Antibody variants against a putative glycosyl transferase

The target is a putative glycosyl transferase from Enterobacteriaceae: MKPTANRNTLLDNLFKRQRAAAPQKTPFVSVVCPTWNRREFLPYLLYIYQYQDYPADKRELILLDDSPESNQDLVDMMIDPALHNVRYIHSPERLPLGKKRNMLNELATGEYIISFDDDDYYPPEKISYQVAEMQGP

The starting Fv, numbered sequentially along each chain: VH: QITLKESGPTLVKPTQTLTLTCTFSGFSLSTDMVILSWIRQPPGKALEWLASIIPTWGARNNPSLKSRLTVTKDTSKNQVVLTMTNMDPVDTATYYCARTRFEDGLLVSFDIWGQGTLVTVSS VL: DIQMTQSPSSLSTSVGDRVTITCRASQDVSSQLAWYQQKPGKAPKLLIYAASRLHSGVASRFSGSGSGTDFTFTISSLQPEDVATYFCQQDRKFPHTFGQGTKLEIK

Computed backbone of the complex, before any changes:
Amino acid sequence: MKPTANRNTLLDNLFKRQRAAAPQKTPFVSVVCPTWNRREFLPYLLYIYQYQDYPADKRELILLDDSPESNQDLVDMMIDPALHNVRYIHSPERLPLGKKRNMLNELATGEYIISFDDDDYYPPEKISYQVAEMQGP
Amino acid sequence: QITLKESGPTLVKPTQTLTLTCTFSGFSLSTDMVILSWIRQPPGKALEWLASIIPTWGARNNPSLKSRLTVTKDTSKNQVVLTMTNMDPVDTATYYCARTRFEDGLLVSFDIWGQGTLVTVSS
Amino acid sequence: DIQMTQSPSSLSTSVGDRVTITCRASQDVSSQLAWYQQKPGKAPKLLIYAASRLHSGVASRFSGSGSGTDFTFTISSLQPEDVATYFCQQDRKFPHTFGQGTKLEIK
Repeated sequence: MKPTANRNTLLDNLFKRQRAAAPQKTPFVSVVCPTWNRREFLPYLLYIYQYQDYPADKRELILLDDSPESNQDLVDMMIDPALHNVRYIHSPERLPLGKKRNMLNELATGEYIISFDDDDYYPPEKISYQVAEMQGP
Repeated sequence: QITLKESGPTLVKPTQTLTLTCTFSGFSLSTDMVILSWIRQPPGKALEWLASIIPTWGARNNPSLKSRLTVTKDTSKNQVVLTMTNMDPVDTATYYCARTRFEDGLLVSFDIWGQGTLVTVSS
Repeated sequence: DIQMTQSPSSLSTSVGDRVTITCRASQDVSSQLAWYQQKPGKAPKLLIYAASRLHSGVASRFSGSGSGTDFTFTISSLQPEDVATYFCQQDRKFPHTFGQGTKLEIK
């Protein structure tokens, strides 16, 4: 009987209502790094950033460098812009750290902002771990 | 005990594709912060940088030759490979691979060179 | 592209003489300038990097100075084994570019 079958199907659909897809598992993130006169560490920072296990197309690195001379040559040497989103910004004027942090936060386009220090080691899972912490249970 | 050695054909006809291999020892592209480059020198002329391969994956090609050059690496074999299409007699040169390393954020380019291989392009 | 121009193009001088070679960049390269020695049929050998830093194992009679666009390479006392072509190279920007070379001979 058609009405009985349709009623059972409607009730089954109501109770099996498809939940919304889970939120995006790999949101876009901005890694921000203020730096000054740390050229000896920048090659390691760029290396560590590229080896992060978080998908390269889901992250950017924003470097704000107020060293007297630009370090754009290291970025050009070590980063393929087709494969990694790295934004290097050189200020020829020395800036207060708080201003650099505010500028980096304004430049960031990611759903999450993660801070890297220019002289620290970060394991390959650093970004993915911090994203998971930020998403919470 | 760092060495680089170029290998491949020494004679290539016009329009053919050249493939050269740089085999290196004494360092690792997977663990060392180094850059490998291809550089050529026509007889009696200045050196010309062709391409560099960065440690993580990518390559940079000289814009004047961009569409003709492909550089790849095989870290398990300690090799970097240059492929250059549409060879012409003007490409006759000695081809070198060479290494860059970093010291205190300063480039040390090019601290180690292969012996070079002469490639002649003629019909 | 940054053009590198050396002077002189050739030089003939005597053992024990001081030799000076100059290199001019068409744009500011900071101190990112290297000097090489090349003997016939041989690969280039790095002598000086970062404008003034002596590469490991290189004799102390070789030196470099300068920054920006004007650079100088010096051999303090020429030796017979220094007969070679010398050239500069910048690594500030891609493409990396080389000077045309200076051929050094003994009189």

All structures here are predicted, and every binding outcome is computed from them, not measured.

Round 1. The mutation is R to T at VL position 92, where arginine lies against target D73 and forms a salt bridge with it. Predicted affinity is far lower, so the starting design remains the parent sequence. The variant has no reliable binding pose, probably because short, neutral threonine cannot replace the charge pair.

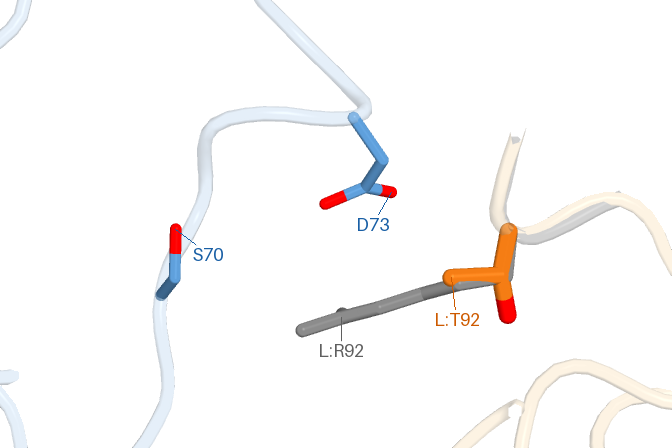
R to T at VL position 92 near target S70 and D73, with the old side chain gray, the new one orange and target residues blue. Each close-up shows one of several predicted models, with close polar atoms joined by dashes; the text follows the consensus of the predictions, so the two can differ.

Round 2. VH position 56, nestled against target Y47, Q50 and Y51, goes from T to H. This is computed to be favorable and enters the parent sequence. Histidine keeps those neighbors and adds hydrogen bonds to Q50 and the Y47 backbone, suggesting that a polar ring suits this tyrosine-lined patch.

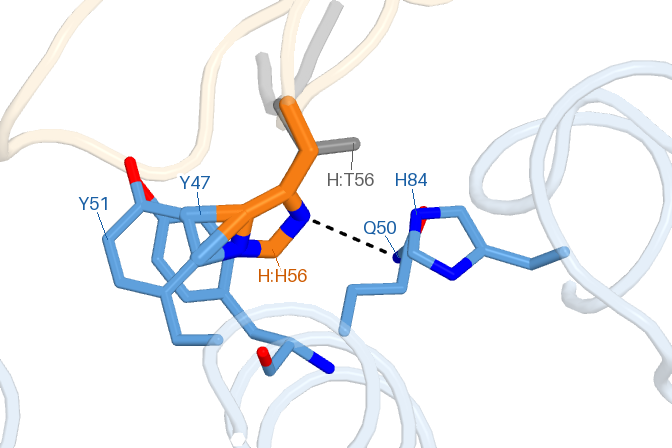
T to H at VH position 56, with target Y47, Q50, Y51 and H84.

Round 3. D to M at VH position 32 accompanies I to Y at VH position 54. The aspartate only grazes target L11 and Y47, while the isoleucine rests on target residues M77 through D80. The variant is a much poorer predicted binder and is dropped. Its placement is uncertain; tyrosine may be too bulky, though either mutation could be responsible.

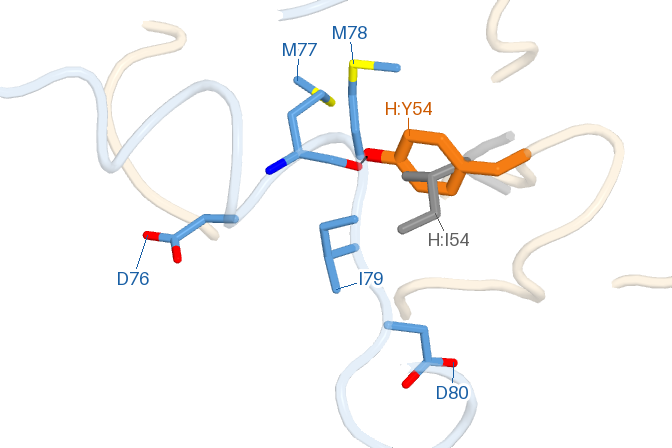
I to Y at VH position 54, with target D76 through D80.

Round 4. The mutations are M to P at VH position 33 and H to G at VH position 56. Methionine touches target P43, Y44, Y47 and M78, and histidine engages target Y47, Q50 and Y51. The pair is expected to reduce affinity sharply, and the parent sequence stands. No convincing complex emerges, plausibly because both substitutions remove packing surface and alter loop flexibility.

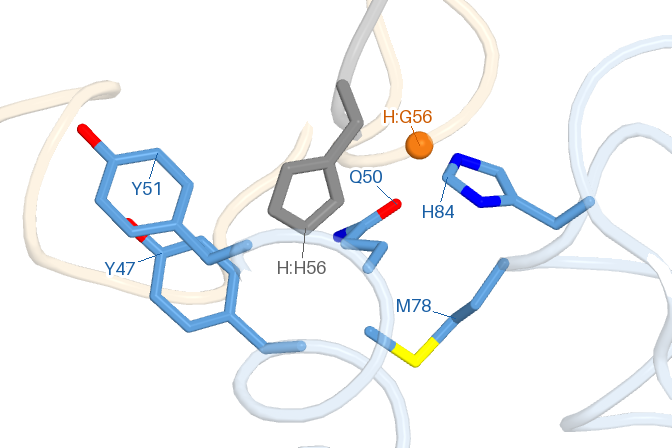
H to G at VH position 56, with target Y47, Q50 and Y51.

Round 5. D to E at VH position 104 lengthens a CDR-H3 residue that forms a salt bridge with target K2. Predicted affinity is essentially unchanged, and the mutation is not kept. Glutamate loses the bridge and merely brushes target E40, so that charge pair seems to contribute little.

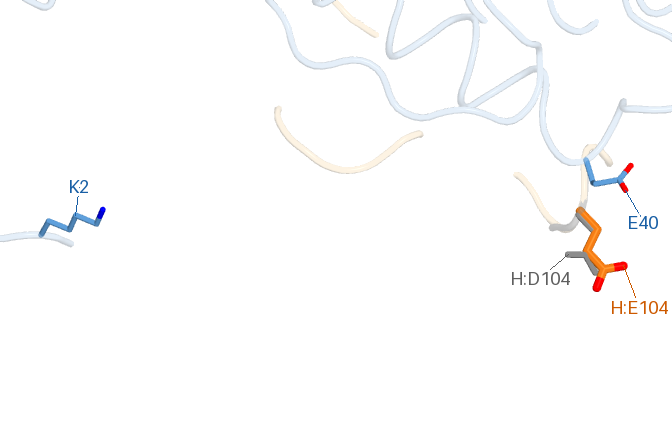
D to E at VH position 104, with target K2 and E40.

Round 6. VL receives Q to N at position 32 and H to M at position 96. Glutamine hydrogen-bonds to target D73, and histidine leans on target M77. The result is a better predicted binder, and both mutations carry forward. Asparagine retains the bond, methionine skims M77, and VH L107 gains contact with target L74. VL R92 also loses its proximity to target R39, which may ease charge repulsion, but neither mutation can be credited alone.

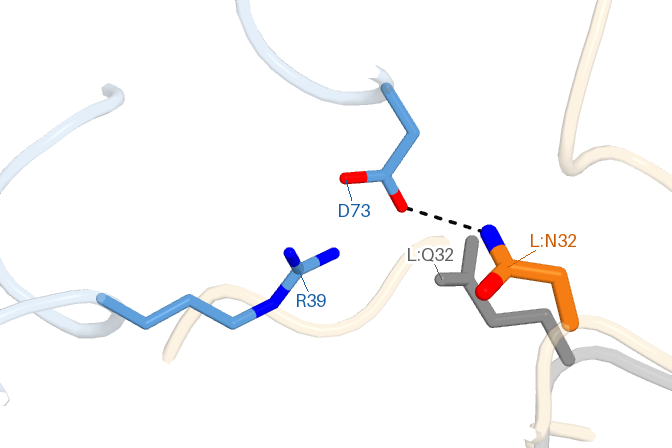
Q to N at VL position 32, with target R39 and D73.

Round 7. M to W at VH position 33 comes with P to V at VH position 55. Methionine now sits against target P43, Y44 and Y47, and proline against target Y47 and M78. The combination is computed to be strongly unfavorable and is set aside. With no dependable pose, the cause is open: tryptophan may crowd the helix, or CDR-H2 may need proline's rigidity.

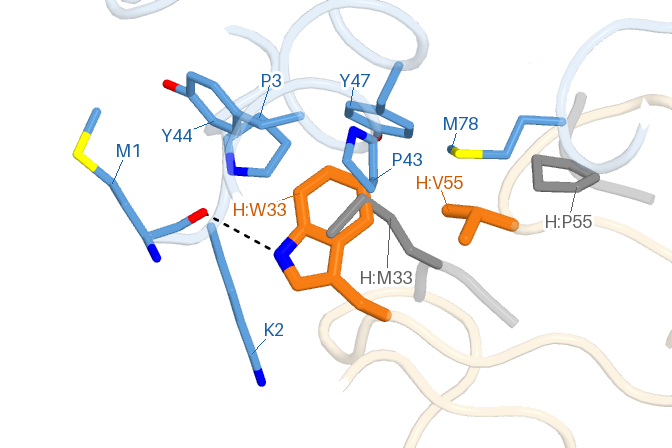
M to W at VH position 33 and P to V at VH position 55, with target P43, Y44, Y47 and M78.

Round 8. M to P at VH position 33 and H to G at VH position 56 recur in the current parent sequence. Here methionine meets target P43, Y44 and Y47, while histidine contacts target Y47, Q50 and Y51 and bonds to the Y47 backbone. Predicted affinity is again far lower, and neither is retained. The variant cannot be placed reliably, so the newer VL residues apparently do not compensate.

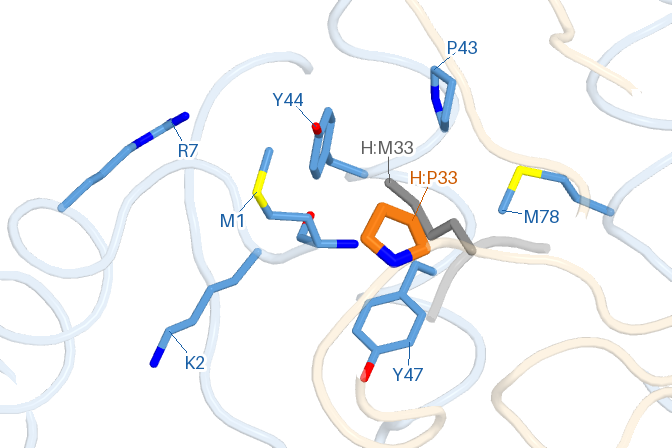
M to P at VH position 33, with target P43, Y44, Y47 and M78.

Round 9. VH takes G to D at position 105 and S to I at position 109. The glycine backbone hydrogen-bonds to target R39, while serine only just reaches target M77. These mutations are expected to reduce affinity greatly and are discarded. No trustworthy pose results. Although aspartate could in principle pair with R39, the loop may need glycine's small size and flexibility; the isoleucine could also be at fault.

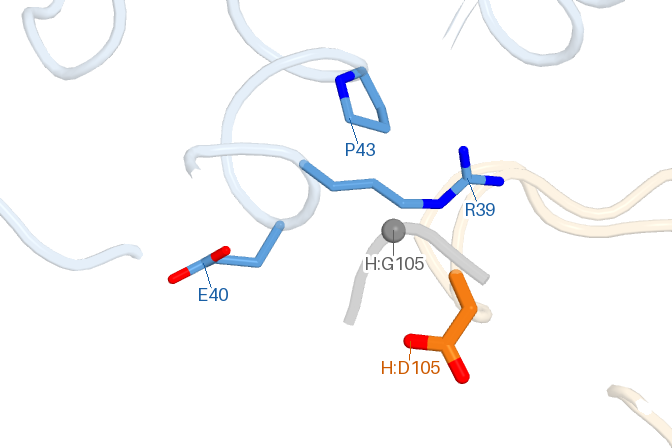
G to D at VH position 105, with target R39, E40 and P43.

Round 10. I to R at VH position 54 is paired with G to W at VH position 105. Isoleucine lies along target M77, I79 and D80, and glycine makes its backbone bond to target R39. This is a far poorer predicted binder, leaving the parent sequence intact. Its binding geometry is unresolved, but both replacements are larger, so crowding at either site is plausible.

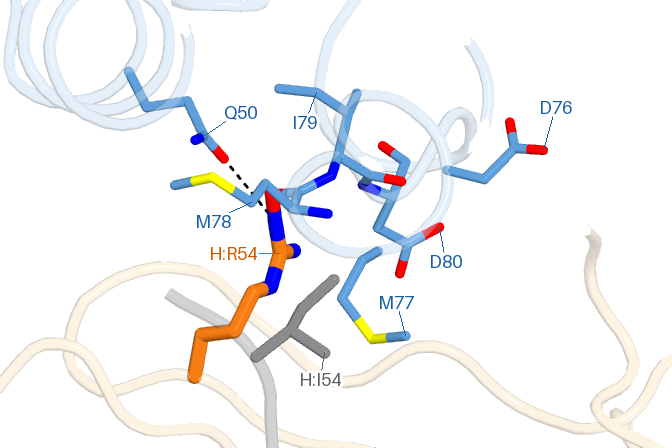
I to R at VH position 54, with target Q50 and D76 through D80.

Round 11. M to P at VH position 33 now joins H to N at VH position 56. The old residues cover target P43, Y44 and Y47, and target Y47, Q50 and Y51, respectively. The pair is computed to be highly unfavorable and is not adopted. Proline keeps Y44 and Y47 but loses P43, while asparagine touches and hydrogen-bonds to Y51 alone. Thinner coverage of this helix is the likely cost, though each mutation's share is unknown.

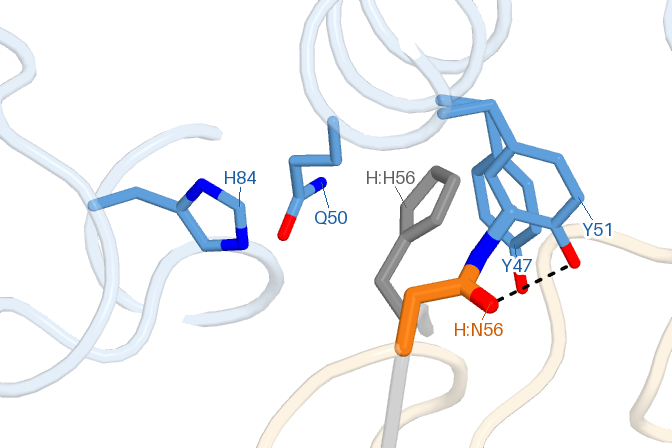
H to N at VH position 56, with target Y47, Q50, Y51 and H84.

Round 12. W to S at VH position 57 replaces a large ring that makes only glancing contact with target L83. Predicted affinity stays about level, and the parent sequence is unchanged. Serine hydrogen-bonds to target Q50 and the backbones of target M78 and D80. Losses elsewhere may offset this: VH I35 leaves target M77, and VH I54 trades target I79 and D80 for M78.

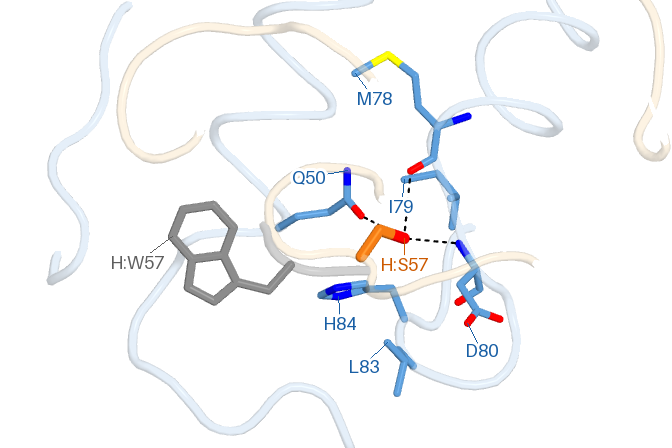
W to S at VH position 57, with target Q50, M78, D80 and L83.

Round 13. W to S at VH position 57 is combined with A to I at VH position 59. Tryptophan grazes target L83, and the alanine backbone hydrogen-bonds to target D80. Together they are expected to enhance affinity, and both join the parent sequence. Serine bonds as in round 12, while isoleucine makes no consistent target contact. Since serine alone is neutral, isoleucine appears to make the difference in its presence. The contacts do not explain why.

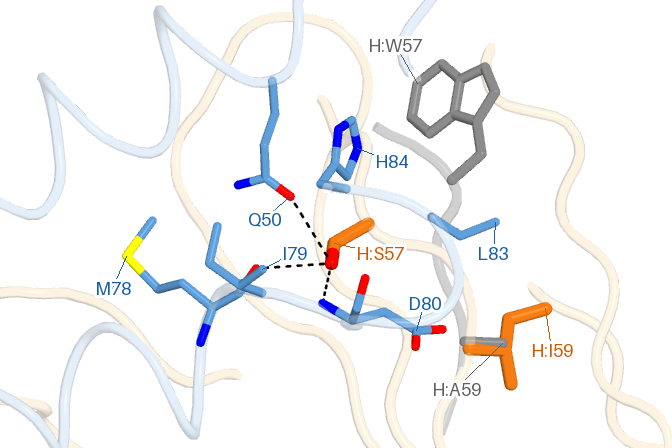
W to S at VH position 57 and A to I at VH position 59, with target Q50, M78, D80 and L83.

Round 14. The mutations are R to Q at VH position 60 and N to F at VL position 32. Arginine bonds to the backbones of target D76 and I79 and rests on target D80; asparagine touches and hydrogen-bonds to target D73. Predicted affinity is much lower, so neither carries forward. No clear pose is found. Glutamine may lack the reach, and phenylalanine cannot supply the hydrogen bond, so either could matter.

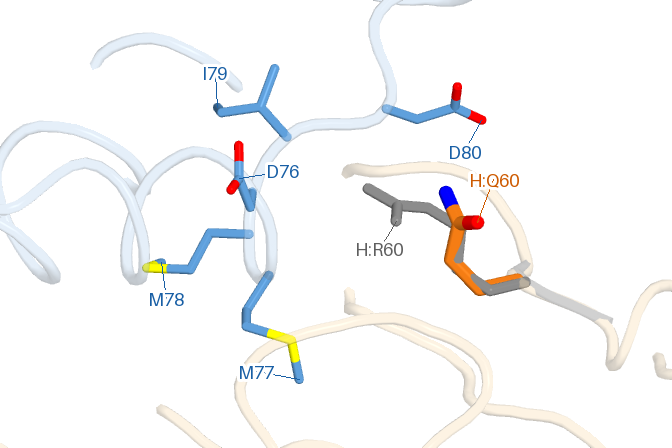
R to Q at VH position 60, with target D76 through D80.

The best design overall is that of round 13, a far better predicted binder than the start, with a confidently modelled interface: VH: QITLKESGPTLVKPTQTLTLTCTFSGFSLSTDMVILSWIRQPPGKALEWLASIIPHSGIRNNPSLKSRLTVTKDTSKNQVVLTMTNMDPVDTATYYCARTRFEDGLLVSFDIWGQGTLVTVSS VL: DIQMTQSPSSLSTSVGDRVTITCRASQDVSSNLAWYQQKPGKAPKLLIYAASRLHSGVASRFSGSGSGTDFTFTISSLQPEDVATYFCQQDRKFPMTFGQGTKLEIK

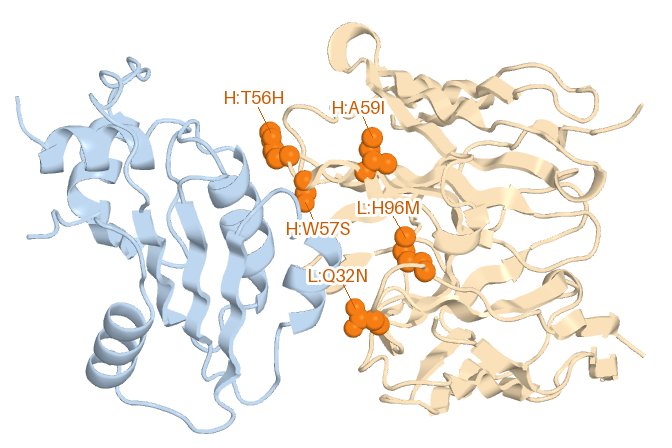
The final complex, with the target pale blue, the binder pale orange and side chains that differ from the start as orange spheres.

On the target helix spanning P43 to Y51, the predictions favor a flexible hydrophobic side chain, VH M33, and a polar ring, VH H56. Around target M77 and M78, the best design places nonpolar residues: VH I54, F102 and L107, and VL F94 and M96. Hydrogen bonds to the nearby target backbone come from long VH R60 and small VH S57, the latter favored when paired with VH I59. Acidic target D73 and D76 appear to want a positive charge at VL 92, with a hydrogen-bonding amide at VL 32 beside D73, while VH G105 offers its backbone to target R39.

The predictions argue against replacing VL R92 with a short, neutral residue. Less certainly, since these mutations come in pairs, they disfavor bulkier residues at VH 54 or 105, proline or tryptophan at VH 33, smaller residues at VH 56, and giving up VH R60 or the amide at VL 32.